# Reshaping a nanobody against CutA

The target is the divalent-cation tolerance protein CutA from Alphaproteobacteria.

Target sequence: MDSPVLVYTTWPKMETAAGAGQALVERKLAACVNIMPEMVSIFPWRGRVEEVREVVMIIKTRQDRLEETMSAVAEMHPYDTPAVLALPLMAVHPGYAKWIVEETTEA

Starting nanobody, numbered sequentially along the chain: EVQLVESGGGVVQPGGSLRLSCVASRIIVSEHLMAWYRQTPGNQRDWLATISNKAATFYADSVKGRFTVSRDNAKNTVYLQMNSLRPEDTALYYCRDVDTGYWGQGTLVTVSS

A model of the two together, with the target as the first chain:
Amino acid sequence: MDSPVLVYTTWPKMETAAGAGQALVERKLAACVNIMPEMVSIFPWRGRVEEVREVVMIIKTRQDRLEETMSAVAEMHPYDTPAVLALPLMAVHPGYAKWIVEETTEA
Amino acid sequence: EVQLVESGGGVVQPGGSLRLSCVASRIIVSEHLMAWYRQTPGNQRDWLATISNKAATFYADSVKGRFTVSRDNAKNTVYLQMNSLRPEDTALYYCRDVDTGYWGQGTLVTVSS
Repeated sequence: MDSPVLVYTTWPKMETAAGAGQALVERKLAACVNIMPEMVSIFPWRGRVEEVREVVMIIKTRQDRLEETMSAVAEMHPYDTPAVLALPLMAVHPGYAKWIVEETTEA
Repeated sequence: EVQLVESGGGVVQPGGSLRLSCVASRIIVSEHLMAWYRQTPGNQRDWLATISNKAATFYADSVKGRFTVSRDNAKNTVYLQMNSLRPEDTALYYCRDVDTGYWGQGTLVTVSS
């Protein structure tokens, strides 16, 4: 039985995230994506601490689509080294888990 | 502001080919996520193909193997090569700069015998 999994990723702009999310869903690499419109990233870069405003995307997919989904996110991402992280799920509502698997199954 | 101008649409027989062009101003297409969409009357715009700043390409299942997205950085132009055209490909075709959300005005493709 294939398990649902989340992918956490961040994007510089809502529009880019939404466009990438649409491609992921259309290709059945994601059952859906959720995009949170603003967060503040604080991180070291080239010897300085940077602060930028970005958006967070959560991707709902299945385990056997995970590598392909992470690769597609990285290839569409404007950064050379984007934040793309898989998050395991301890539990999922059974009906929701079924829906994720169905929407990430190629016809 | 960003301007995207599509061209290359027209009337073509089933099985034929067309190449659409999208000339951009005030952005550098090789630095943006660029996409093609199409729209039939009464429907939402359907995503077709994407080319990333890393030159990676992605296609909707309905056009995979028949359509190819590419770009010419010197001309700041994105292309959609459409082969093996079918009557259901008849639509208004749009270029989009995904990073800015701007759309072109579209170019009409009609596939009929």

All structures and binding effects here come from computation rather than measurement.

## Design 1

The first substitution is Y to Q at position 59, in CDR2, where the tyrosine only grazes target R27. The design ranks better and becomes the incumbent.

Glutamine also just brushes R27, but binder D61 gains a salt bridge to it, while binder F58 stops packing against target R27 and E75. The benefit probably comes from this local rearrangement.

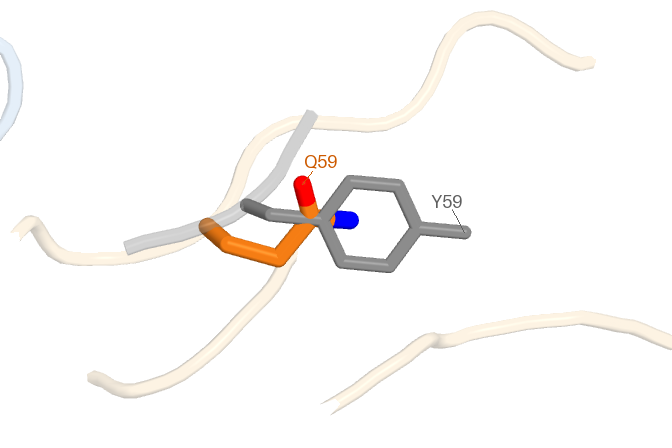
Y to Q at position 59, with no target residue near enough to draw; close-ups show old side chains in gray, new ones in orange and target residues in blue. Dashes in these pictures mark polar contacts in a single prediction; the discussion ignores those that don't recur across predictions.

## Design 2

Two CDR2 residues change: A to Y at position 56 and F to Y at position 58. The alanine rests against target E75, and the phenylalanine against A72 and M76. The modelled interface deteriorates, so the incumbent stays.

Y56 still meets E75, while Y58 leaves its hydrophobic partners to lie against R27 and hydrogen-bond to E75. Binder Y37 and S52 gain contacts, but W47 loses target Q22 and A23, and the D61 salt bridge breaks. The new polar bonds apparently do not repay these losses.

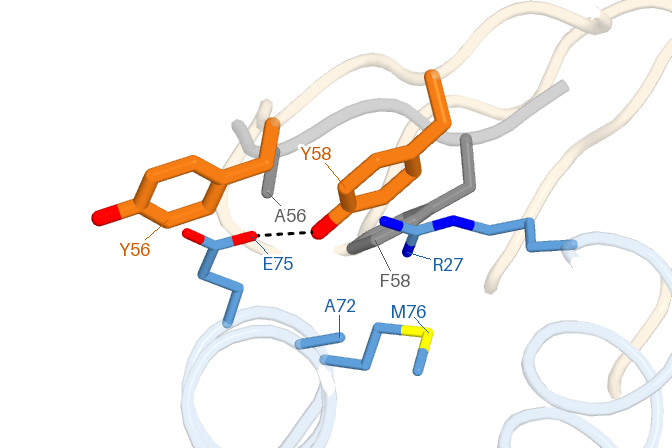
A to Y at position 56 and F to Y at position 58, with target R27, A72, E75 and M76.

## Design 3

A to G at position 56 removes the methyl group that sits against target E75. This design ranks far worse and is dropped.

The nanobody no longer docks convincingly. Glycine both removes a contact and loosens the backbone, and either could unsettle CDR2.

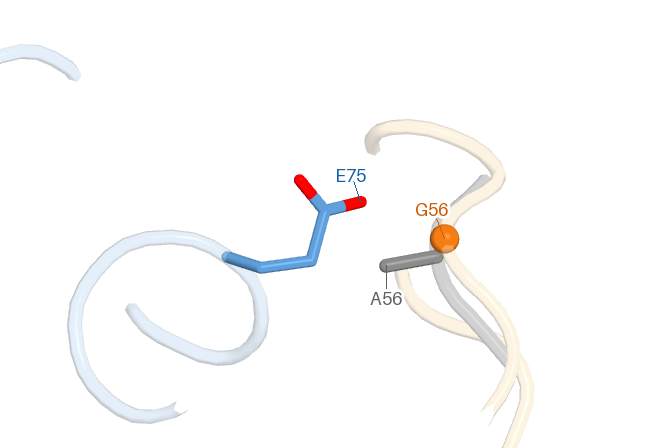
A to G at position 56, beside target E75.

## Design 4

This design pairs L to H at position 33, in CDR1, with D to E at position 99, in CDR3. The leucine touches target A20 and M76; the aspartate hydrogen-bonds to T16 and, through its backbone, to K13. The pair is predicted to diminish binding sharply and is discarded.

No reliable binding mode emerges. Histidine may be too polar for the hydrophobic patch, or glutamate too long for the bond to T16.

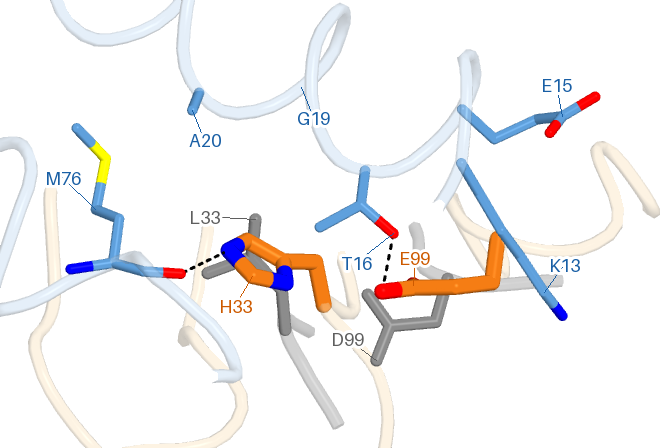
L to H at position 33 and D to E at position 99, with target K13, T16, A20 and M76.

## Design 5

K to N at position 54 replaces a CDR2 lysine that lies along target E75 and hydrogen-bonds to the backbone of A74, H77 and Y79. It comes out far behind in the prediction, and the lysine stays.

The complex loses its defined arrangement. Lysine's charged tip suits the exposed carbonyls at the end of a helix, and short, neutral asparagine probably cannot reach them all.

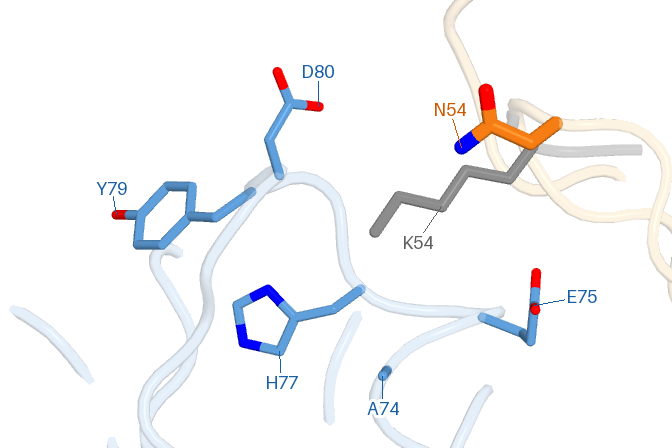
K to N at position 54, overlaid on the earlier pose, with target A74, E75, H77 and Y79.

## Design 6

The substitutions are T to V at position 50 and A to D at position 56, both in CDR2, and G to S at position 101, in CDR3. The old residues respectively skim target A23, rest on E75 and skim E15. The design ranks much worse, and none is kept.

Docking becomes uncertain. Repulsion between the new aspartate and E75 is plausible, although no substitution is tested alone here.

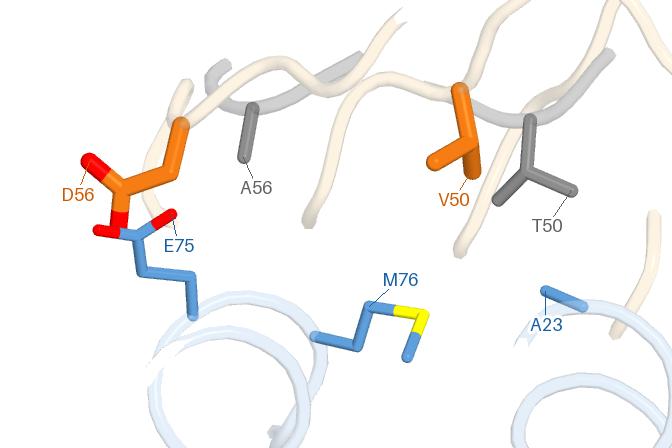
T to V at position 50 and A to D at position 56, with target A23, E75 and M76.

## Design 7

In CDR2, S to H at position 52 accompanies F to M at position 58. The serine hydrogen-bonds to the backbone of target E75, and the phenylalanine covers A72 and M76. The modelled interface deteriorates badly, leaving the incumbent in place.

There is no dependable placement. Histidine may crowd a space suited to serine, while flexible methionine lacks the ring's flat packing surface.

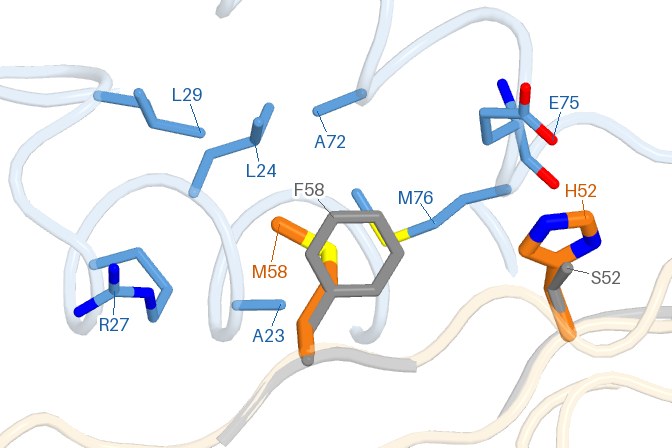
S to H at position 52 and F to M at position 58, overlaid on the earlier pose, with target R27, A72, E75 and M76.

## Design 8

T to V at position 50 returns, now with T to S at position 100, in CDR3. These threonines lightly touch target A23 and K13, respectively. The design comes out ahead in the prediction and is the new incumbent.

V50 brushes M76 as well as A23, S100 stays near K13, and binder L33 gains packing against target G19. Trading a hydroxyl for a methyl may suit the nonpolar surroundings of position 50, though either substitution could be responsible.

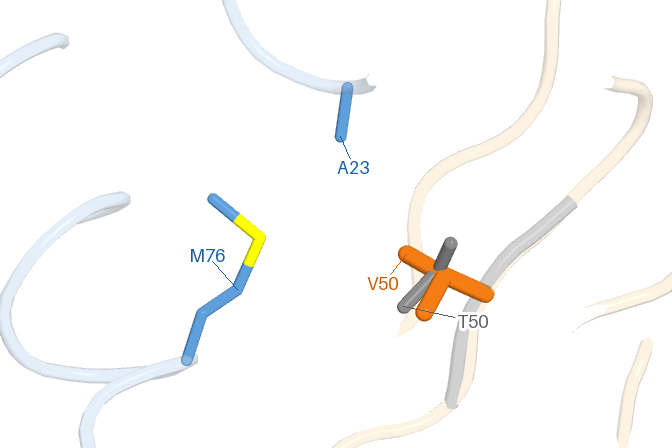
T to V at position 50, with target A23 and M76.

## Design 9

A to G at position 56 is combined with V to R at position 98, in CDR3. The alanine contacts target E75, while the valine makes only glancing contact with E15, T16 and G19. The combination ranks far worse and is set aside.

The model finds no trustworthy fit. G56 had this effect alone, so the result says little about arginine.

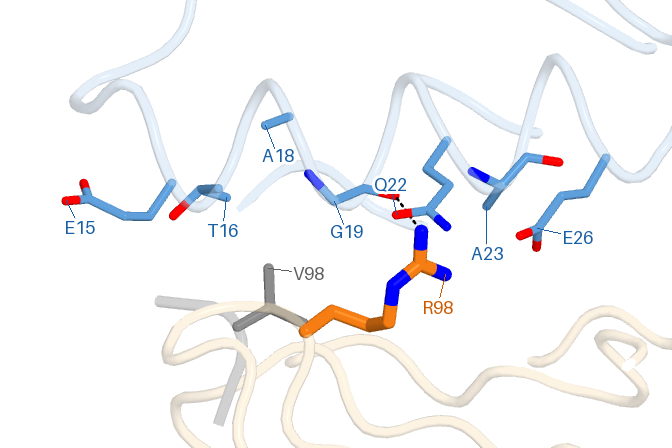
V to R at position 98, with target E15, T16, G19 and Q22.

## Design 10

Here S to M at position 52 joins K to D at position 54. Both old residues hydrogen-bond to target backbone, the serine at E75 and the lysine at A74, H77 and Y79. Binding is predicted to diminish greatly, so neither is retained.

The docking is again unresolved. Neither new side chain can donate those hydrogen bonds, and aspartate's negative charge probably suits the carbonyls poorly.

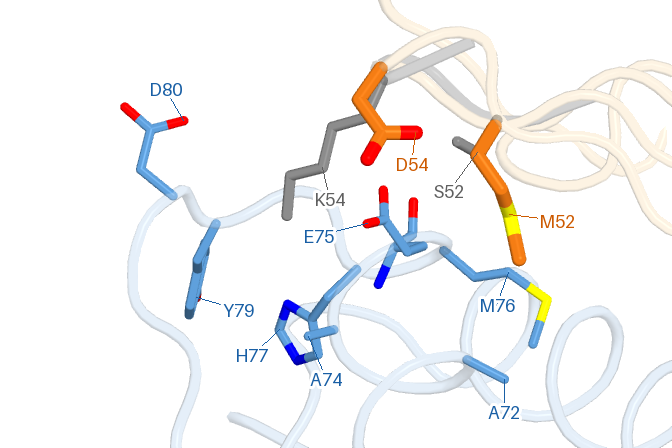
S to M at position 52 and K to D at position 54, overlaid on the earlier pose, with target A74, E75, H77 and Y79.

## Design 11

This design makes E to K at position 31 in CDR1, A to G at position 55 in CDR2, and V to R at position 98. Only the valine touches the target consistently, skimming E15, T16 and G19. The modelled interface improves, and all three enter the incumbent.

R98 forms a salt bridge with E15, bonds backbone to backbone with T16, lies across G19 and hydrogen-bonds to Q22. Binder L33 gains target A20 and Y37 gains Q22, although D99 loses its hydrogen bond to T16. K31 and G55 make no lasting contact. Arginine's reach and charge offer the likeliest explanation, but its contribution is not isolated.

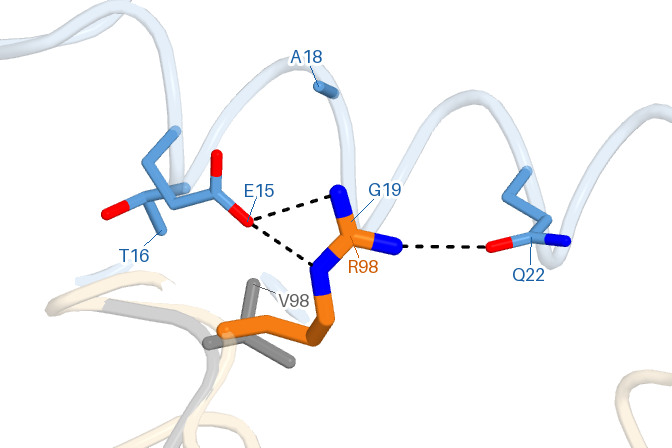
V to R at position 98, with target E15, T16, A18, G19 and Q22.

## Design 12

Next come L to P at position 33, F to H at position 58 and G to N at position 101. The leucine packs against target G19, A20 and M76, the phenylalanine against R27, A72 and M76, and the glycine grazes E15. The design falls far behind in the prediction and is rejected.

No clear binding orientation survives. Proline may distort the backbone, and both hydrophobic side chains covering M76 are replaced at once.

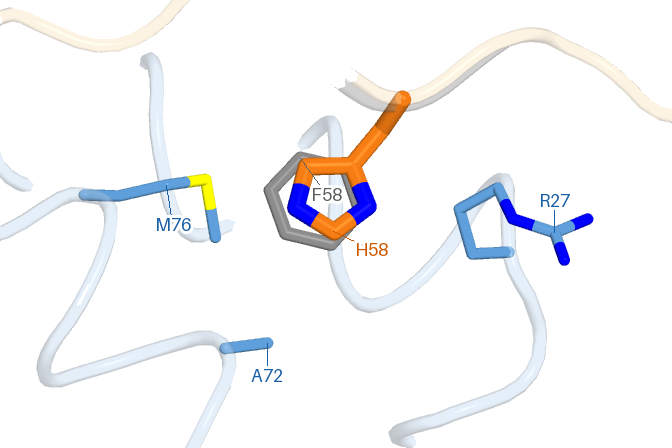
F to H at position 58, overlaid on the earlier pose, with target R27, A72 and M76.

## Design 13

L to F at position 33 comes with N to D at position 53, in CDR2, and R to A at position 96, in CDR3. The leucine covers target G19, A20 and M76, the asparagine brushes E75 through P78, and the arginine forms a salt bridge with E15. The design ranks much worse; the incumbent stands.

Its placement is unreliable. Crowding at position 33, added negative charge near E75 and the missing salt bridge could each contribute.

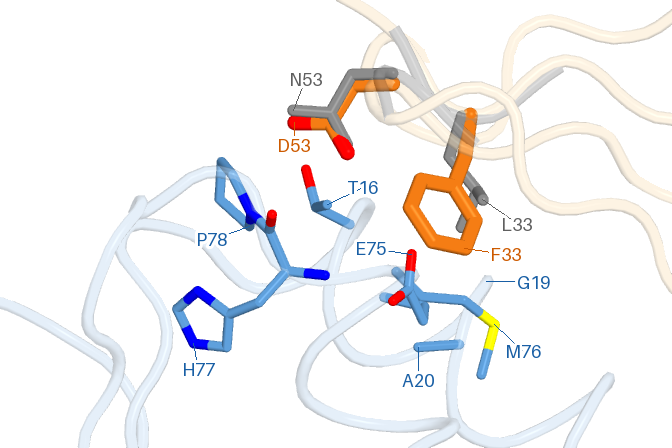
L to F at position 33 and N to D at position 53, overlaid on the earlier pose, with target G19, A20, E75 and M76.

## Design 14

R to G at position 96 is tested alone, replacing an arginine paired with target E15. It is predicted to diminish binding substantially and is not kept.

Glycine makes no persistent target contact. The charge pair probably matters even with binder R98 nearby, although added backbone flexibility may also hurt.

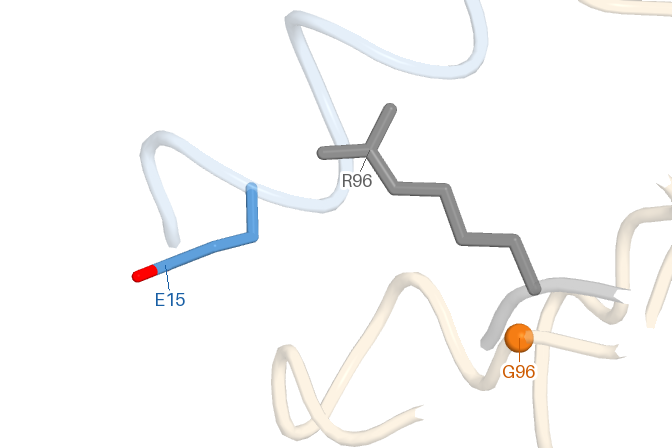
R to G at position 96, with target E15.

## Design 15

In CDR1, I to S at position 28 accompanies V to I at position 29. Neither old residue has a stable target contact. The pair is predicted to boost binding and joins the incumbent.

The new residues also lack stable contacts, yet binder D99 gains a salt bridge and packing with target K13 while giving up packing on T16. R98 adds a backbone hydrogen bond to T16. Any effect appears indirect, and the contacts do not reveal how it arises.

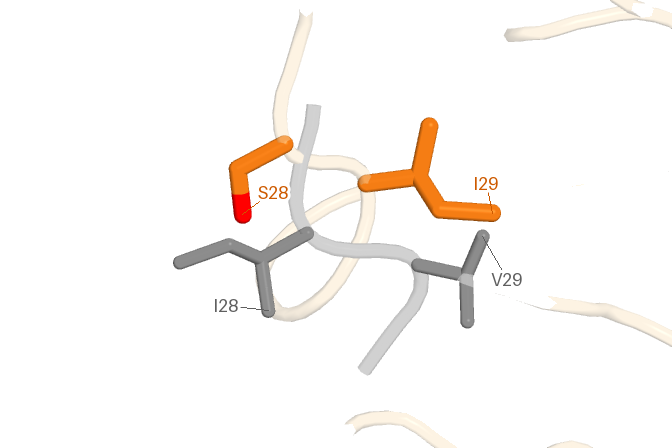
I to S at position 28 and V to I at position 29, with no target residue near enough to draw.

## Design 16

L to F at position 33 is paired with D to E at position 97, in CDR3. The leucine sits against target G19, A20 and M76, while the aspartate just reaches E15. The modelled interface deteriorates severely, and both are discarded.

No convincing complex forms. As in design 13, phenylalanine may be too bulky; glutamate could also bring negative charge closer to E15.

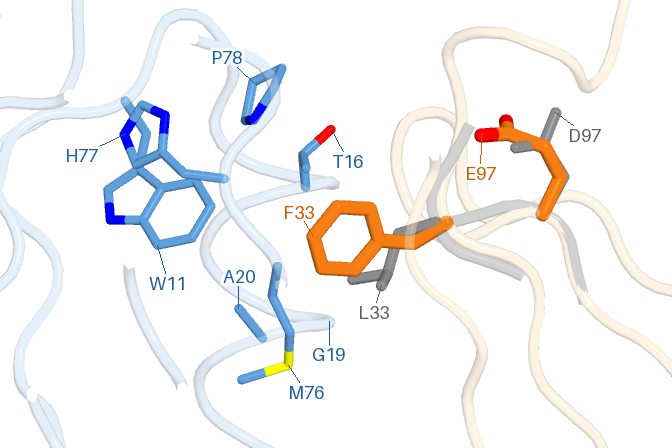
L to F at position 33 and D to E at position 97, overlaid on the earlier pose, with target T16, G19, A20 and M76.

## Design 17

The substitutions are S to N at position 52, R to T at position 96 and R to Y at position 98. The serine engages target E75 and M76. Both arginines pair with E15, and R98 also contacts T16, G19 and Q22. The design ranks far worse, leaving the incumbent unchanged.

The binding mode becomes uncertain. Removing both positive charges beside E15 is a likely cause, consistent with design 14.

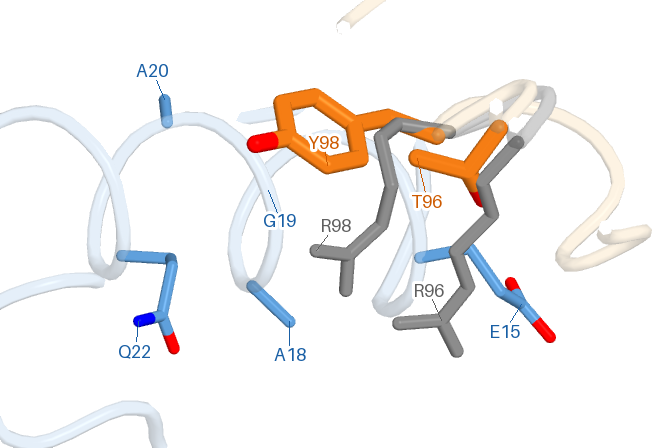
R to T at position 96 and R to Y at position 98, with target E15, G19 and Q22.

## What this target wants

Design 15 is the overall best, ranking far better than the start with a confidently predicted interface. It carries the substitutions from designs 1, 8, 11 and 15.

Final sequence: EVQLVESGGGVVQPGGSLRLSCVASRISISKHLMAWYRQTPGNQRDWLAVISNKGATFQADSVKGRFTVSRDNAKNTVYLQMNSLRPEDTALYYCRDRDSGYWGQGTLVTVSS

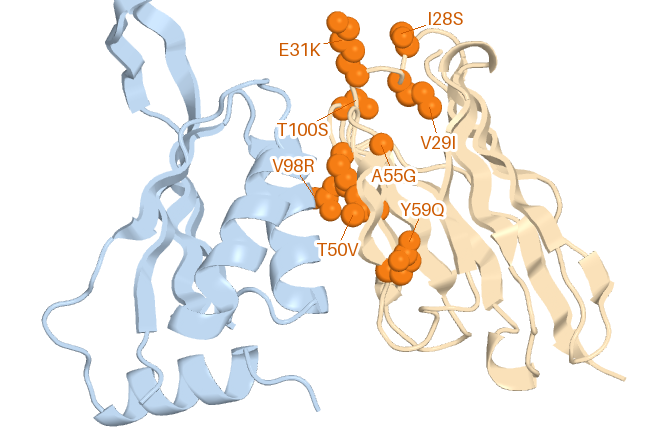
The final complex, with the target in pale blue, the binder in pale orange and side chains that differ from the start as orange spheres.

The predictions favor a hydrophobic center, with binder L33 and F58 around target M76 and framework W47 along the helix from Q22 to R27. In CDR2, they favor a small hydrogen-bond donor at position 52, alanine at 56, and a long, positive side chain at 54 to reach the backbone of target A74, H77 and Y79.

Around that center, they favor complementary charges: binder R96 and R98 against target E15, D99 against K13, and D61 against R27, although binder K64 leaves a like charge near R27. Binder Y37 and R98 supply hydrogen bonds to target Q22.

The clearest things to avoid, each tested alone, are asparagine at binder position 54 and glycine at 56 or 96. Every design altering position 33, 52 or 58 also ranks worse, though always with other substitutions present. The gains come from changing residues with little or no target contact while preserving the established anchors.